# A helical minibinder for an AMP-binding enzyme C-terminal domain

## The starting interface

The starting design was an 84-residue minibinder that rested helices 1 and 3 against its target, an AMP-binding enzyme C-terminal domain-containing protein from Endopterygota. The target sequence may represent a single domain of that protein. All structures and binding effects described here were computed, and none was measured.

Target sequence: MAASTRAVSPTELENLILEIEGIIDAAVVGVPDDLAGEVPRAYVVTKPGQNLNEEDIQKFVSSKVTHYKKLAGGVKFINSIPRNPSGKILRNELKIQHS

Starting binder: NRALAELRAEKAKFLYQLDEIKKLPDPEGKLEELIEKIRKVLRRYKRPAKMDRKIRIVHRQLKDLVEYVKVLIKEVRAAKAANQ

Structure prediction before any mutation:
Amino acid sequence: MAASTRAVSPTELENLILEIEGIIDAAVVGVPDDLAGEVPRAYVVTKPGQNLNEEDIQKFVSSKVTHYKKLAGGVKFINSIPRNPSGKILRNELKIQHS
Amino acid sequence: NRALAELRAEKAKFLYQLDEIKKLPDPEGKLEELIEKIRKVLRRYKRPAKMDRKIRIVHRQLKDLVEYVKVLIKEVRAAKAANQ
């Protein structure tokens, strides 16, 4: 993923997002961007009763990484992240289902 | 490091199982079984203050998952009661 001058691993961003209290699951995928070519977008599942919005997540991620590694593709809140039986995220299905 | 990877893998499998259970016409019993499976994993870590920081985070995430499944069980039970 090349949202900036340095590559950012989807797994690194996923693990950071998962540190936020109230997030059950997270996935990061690359999405097209006219300027950068591809930018990271997060898909998150929160537990019921959490008052988390995109700004909360962006602020947390920005506090832990340099600003050029932020979630430039935004944050989408969804009900579940598709996985196979071993637990691997099905990133193509995620993109198709929630484009 | 191995313990962290294993715990993350177990959490990921629980998330898969939860998604599959949600598709069942009557998920209540399987949701209860899932909670017990998660609790068995949580019991391996009786002293959270002595755990590595990253393991402590995944442990908290598993507790949050239990609470999420409990809410789903309450919703299933409420839907059943409304259909009586």
């Amino acid at each position: 993923m090349a949202a900036s001058t340095r590559a950012v691993s989807p797994t690194e961003l996923e693990n950071l997002i998962l540190e936020i209290e109230g997030i059950i699951d997270a996935a990061v995928v690359g999405v097209p961007d006219d300027l950068a070519g591809e930018v990271p977008r997060a898909y998150v599942v929160t537990k019921p009763g959490q008052n988390l919005n995109e700004e909360d997540i962006q602020k947390f991620v920005s506090s832990k990484v340099t600003h050029y590694k932020k979630l430039a593709g935004g944050v989408k809140f969804i009900n579940s992240i598709p996985r196979n039986p071993s637990g691997k995220i099905l990133r193509n299905e995620l993109k198709i289902q929630h484009s | 490091n191995r313990a962290l990877a294993e715990l993350r893998a177990e959490k990921a499998k629980f998330l898969y199982q939860l998604d599959e259970i949600k598709k069942l016409p009557d998920p209540e019993g399987k949701l209860e079984e899932l909670i017990e499976k998660i609790r068995k994993v949580l019991r391996r870590y009786k002293r959270p203050a002595k755990m590595d920081r990253k393991i402590r985070i995944v442990h908290r995430q598993l507790k949050d998952l239990v609470e999420y499944v409990k809410v789903l069980i309450k919703e299933v039970r409420a839907a059943k009661a409304a259909n009586q």

Helix 1 ran along a target loop. Binder A12 lay against target G87, K13 against S86, and Y16 against R83, N84 and P85, while binder D19 hydrogen-bonded to target S80. Binder L15 bridged target R83 and D25 of a nearby strand, and binder K11 hydrogen-bonded to the backbone of target I24.

Helix 3 covered the adjoining surface. Binder I57, R60 and Q61 met the helical target residues L18 and E19. Farther along, binder D64 formed a salt bridge with target K47, binder Y68 rested on target I24 and P48, and binder V71 also touched that proline.

Each trial introduced a mutation into the best binder so far, called the template, and was compared with it.

## Helix 1 against the target's loop and strand

Trial 1, L15E, produced a large predicted loss. The leucine had packed against target D25 and R83, whereas the glutamate variant could not be placed on the target with confidence, so its contacts were unknown. Although glutamate might have paired with R83, it probably cost a nonpolar contact and brought negative charge too close to D25. Leucine was retained.

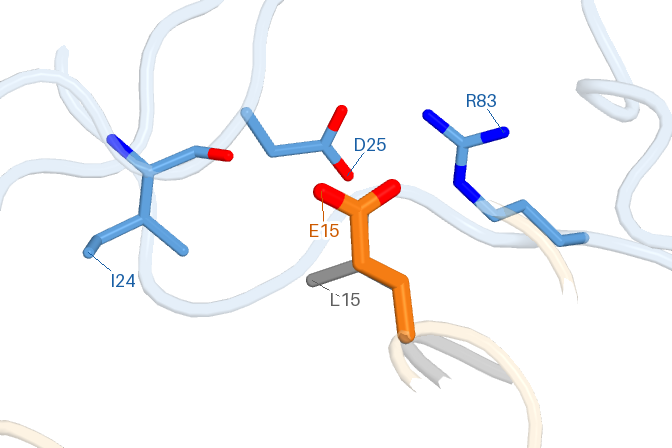
Binder L15E laid onto the earlier design's pose near target I24, D25 and R83, with the old side chain in gray, the new one in orange and target residues in blue. These views use one predicted model apiece and draw its polar contacts as dashes; the text follows the consensus of the predictions, so the two can differ.

In trial 2, D19N, predicted affinity increased. The aspartate's hydrogen bond to target S80 gave way to one between the asparagine and the backbone of target I81. Asparagine is similar in size but neutral, and its amide can donate a hydrogen bond, which may have suited the loop's backbone better. Elsewhere, binder K22 gained a hydrogen bond to the backbone of target N79, and binder Y68 replaced D64 against target K47, with loss of the salt bridge. The D19N variant became the template.

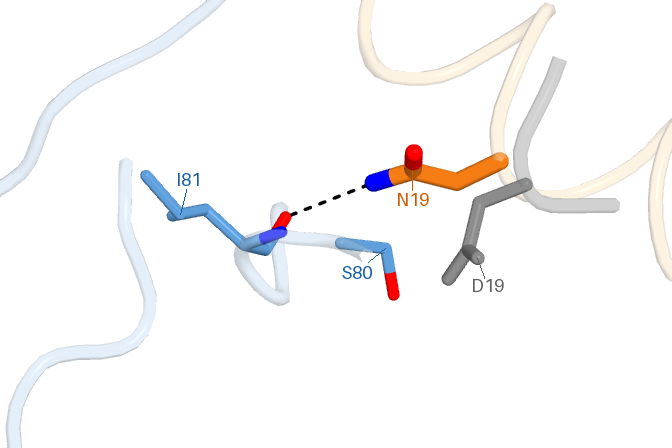
Binder D19N beside target S80 and I81.

Trial 3, K11M, left predicted binding unchanged. In this template the lysine only grazed target L18, and methionine made equally faint contact with target I24, apparently too little to reward a nonpolar side chain. On helix 3, binder R60 took over from Q61 in bonding to the target L18 backbone and met target E21, while binder D64 returned to target K47. The mutation was not kept.

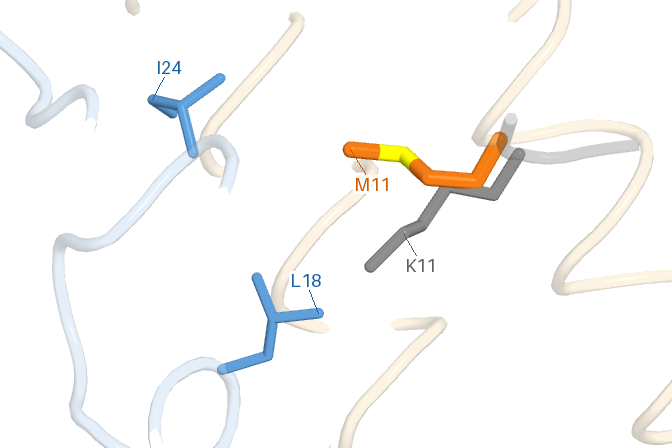
Binder K11M near target L18 and I24.

## The margins of the interface

With R53H in trial 4, the modelled interface neither improved nor deteriorated. The arginine, on helix 3, had formed a salt bridge with target E19, while the shorter, mostly neutral histidine made no lasting contact. The bridge seemed to contribute little, as is common for ion pairs exposed to water. Arginine stayed.

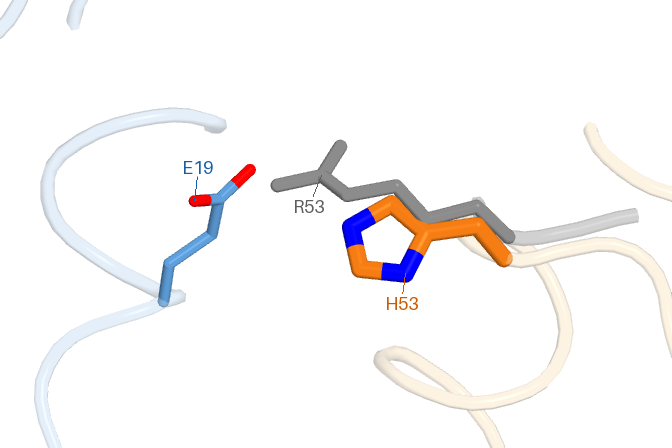
Binder R53H and target E19.

Trial 5, V76A, was computed to be neutral. Neither valine nor alanine at this helix 3 position held a contact with the target. Binder D64 regained its salt bridge with target K47 as binder Y68 let go of that lysine, a shift with no evident link to the mutation. The template stayed the same.

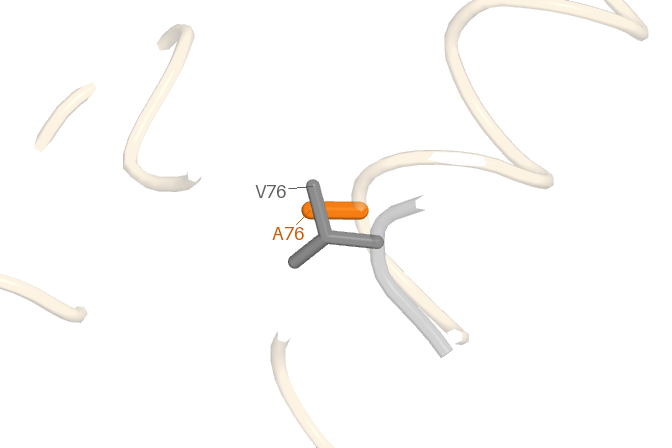
Binder V76A, with no target residue close enough to be drawn.

For trial 6, R8N, predicted affinity held level. The arginine on helix 1 had only brushed target N15, and the shorter asparagine had no consistent partner. There was probably little to lose here, and the mutation was set aside.

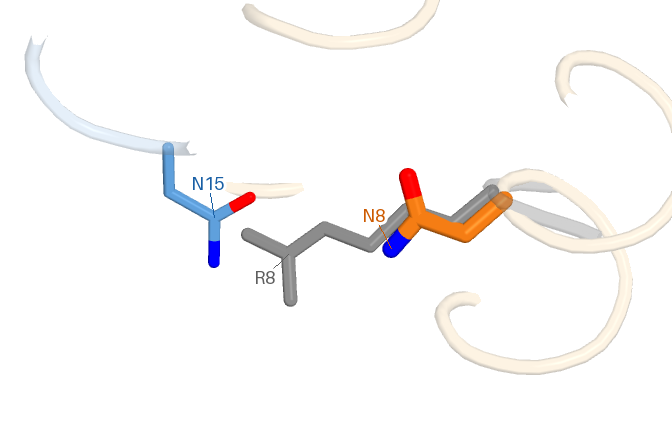
Binder R8N near target N15.

## Aromatic contacts and the surrounding surface

Trial 7, Y68F, gave neither a predicted gain nor a loss. Tyrosine on helix 3 had lain against target I24, K47 and P48, and phenylalanine kept the isoleucine and proline contacts but lost the lysine. This suggested that the hydroxyl and the K47 contact were dispensable as long as a ring covered the nonpolar patch. Tyrosine remained in the template.

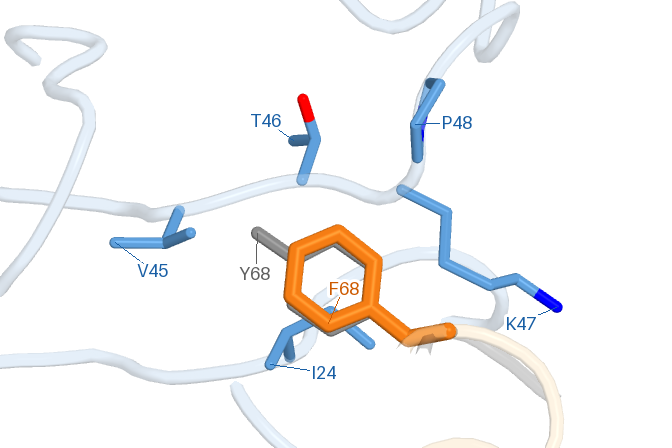
Binder Y68F among target I24, V45, T46, K47 and P48.

Predicted binding was unchanged by R53K in trial 8. Lysine preserved the positive charge but did not sustain the arginine's salt bridge with target E19. Like histidine before it, it suggested that this pairing was optional, and it was not adopted.

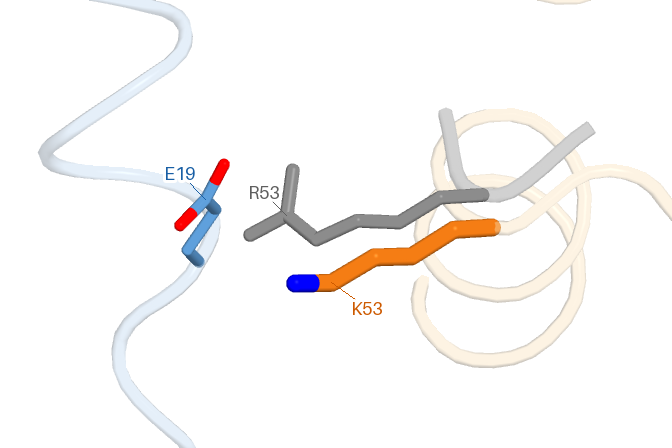
Binder R53K and target E19.

Trial 9, Y16W, made no appreciable difference to the modelled interface. Tryptophan lay against target R83, N84 and P85, just as tyrosine had. Flat rings pack well on proline and arginine, and the larger one found no additional partner. Tyrosine was kept.

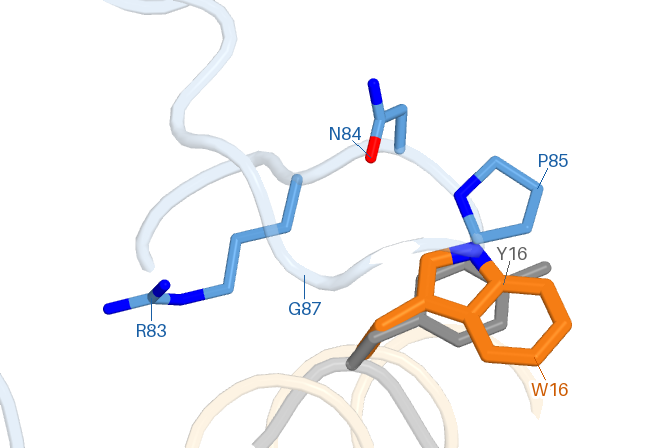
Binder Y16W against target R83, N84, P85 and G87.

In trial 10, D52E was computed to have no real effect. This binder loop position made no stable target contact with either acid, so the extra methylene presumably just extended into solvent. The mutation was not carried forward.

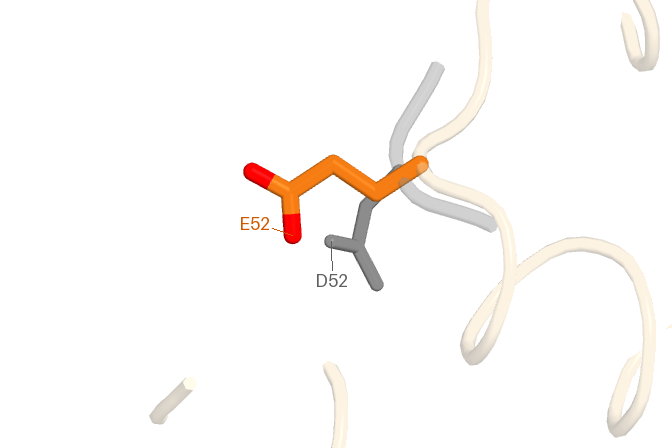
Binder D52E, with no target residue within drawing distance.

## Helix 3 along the target's backbone and K47–P48

Trial 11, Q61N, brought a predicted gain. Glutamine had both packed against target L18 and hydrogen-bonded to its backbone, and asparagine kept only the hydrogen bond. Nearby, binder R60 gained a bond to the same residue's backbone, binder D64 gained one to the backbone of target G22, and D64 displaced binder Y68 against target K47. The shorter amide may have let helix 3 settle so that its neighbors engaged better. The D19N+Q61N variant became the template.

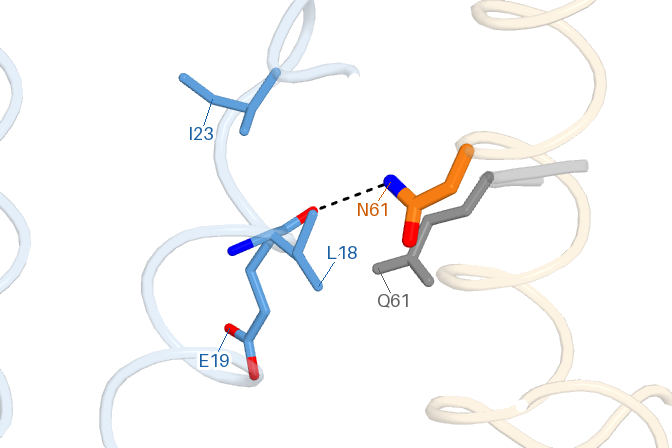
Binder Q61N beside target L18, E19 and I23.

After E67H in trial 12, predicted affinity was about the same. The glutamate had hardly reached target K47, whereas histidine packed against it. The closer contact may have been offset by the loss of a complementary charge, or may simply have mattered little. Glutamate was retained.

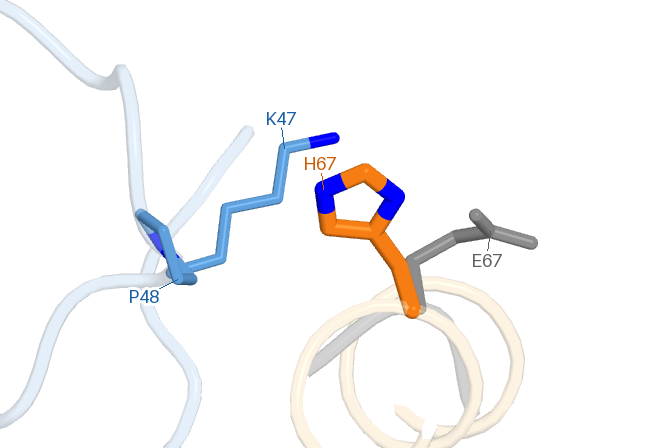
Binder E67H near target K47 and P48.

Trial 13, V71T, left the modelled interface on a par with the template's. Valine had rested on target P48, and threonine, similar in shape but more polar, only skimmed it. This contact at the end of the interface appeared to be minor. Valine stayed.

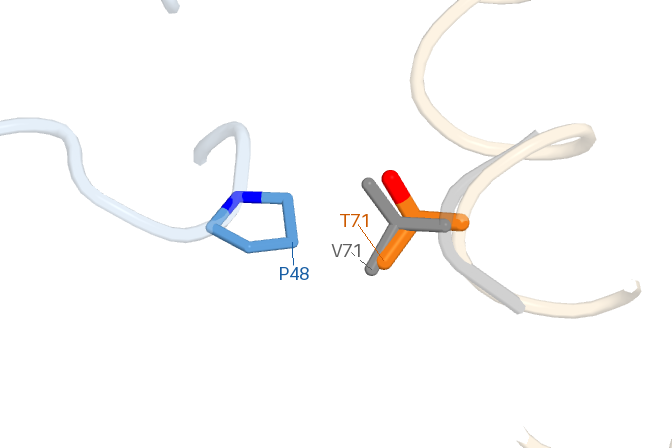
Binder V71T and target P48.

## Side-chain size on helices 1 and 3

Trial 14 applied Y16W to the D19N+Q61N template, and predicted binding was again unchanged. Both rings contacted target R83, N84 and P85, reinforcing the impression that this surface accepted either aromatic residue. The mutation was not kept.

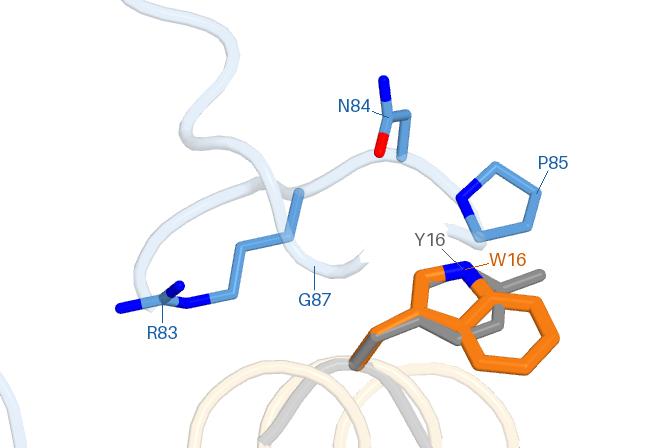
Binder Y16W with target R83, N84, P85 and G87.

Trial 15, N61K, was computed to be unfavorable. Asparagine had bonded only to the backbone of target L18, while lysine also reached the backbones of target I20 and I23 and packed against L18. However, binder R60 lost its bond to the L18 backbone, and binder D64 lost its bond to target G22 and came close to the like-charged target E21. The long, charged side chain seemed to gain contacts at its neighbors' expense, consistent with the earlier preference for asparagine over glutamine. Asparagine was retained.

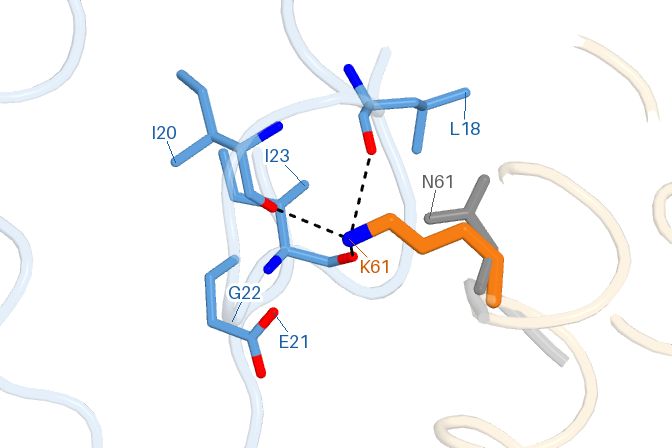
Binder N61K among target L18, I20, E21, G22 and I23.

With L65A in trial 16, predicted affinity neither rose nor fell appreciably. Leucine and alanine both made only glancing contact with target I24, although binder N61 now packed against target L18. The leucine's bulk apparently added little to the interface, and the template was left as it was.

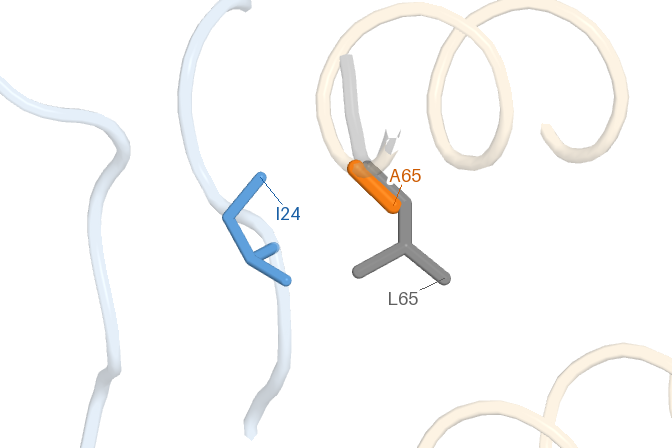
Binder L65A near target I24.

## The resulting complex

The best design was D19N+Q61N, which showed a large predicted gain over the start and a confidently modelled interface.

Final binder: NRALAELRAEKAKFLYQLNEIKKLPDPEGKLEELIEKIRKVLRRYKRPAKMDRKIRIVHRNLKDLVEYVKVLIKEVRAAKAANQ

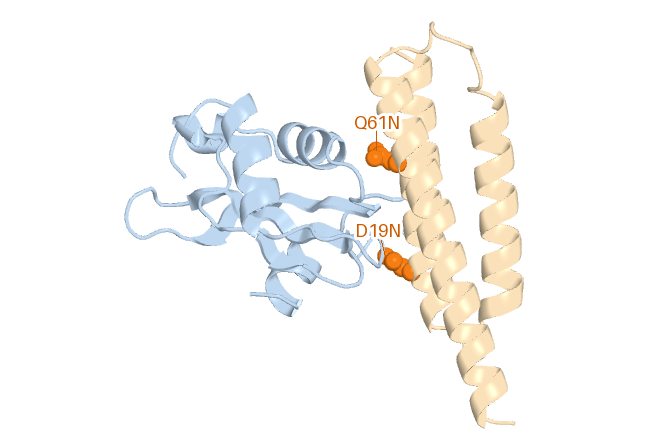
The whole final complex, with the target in pale blue, the binder in pale orange and the side chains that differ from the start as orange spheres.

## What the target favored

The predictions favored leucine at binder position 15, against target D25 and R83, and short neutral amides at positions 19 and 61, bonding to the backbones of target I81 and L18. These asparagines were accompanied by further backbone bonds, from binder K22 to target N79, R60 to L18 and E19, and D64 to G22. Aromatic rings covered target R83–P85 from binder position 16, where tyrosine or tryptophan served, and target I24 and P48 from position 68, where tyrosine or phenylalanine did. Only aromatic residues were tried at those two sites.

Binder positions 8, 11, 52, 53, 65, 67, 71 and 76 tolerated the substitutions tested, and the salt bridge to target E19 appeared optional. The predictions argued against glutamate at position 15 most strongly, and also against aspartate at 19 and longer side chains at 61, especially lysine, whose extra hydrogen bonds came with poorer contacts for its neighbors.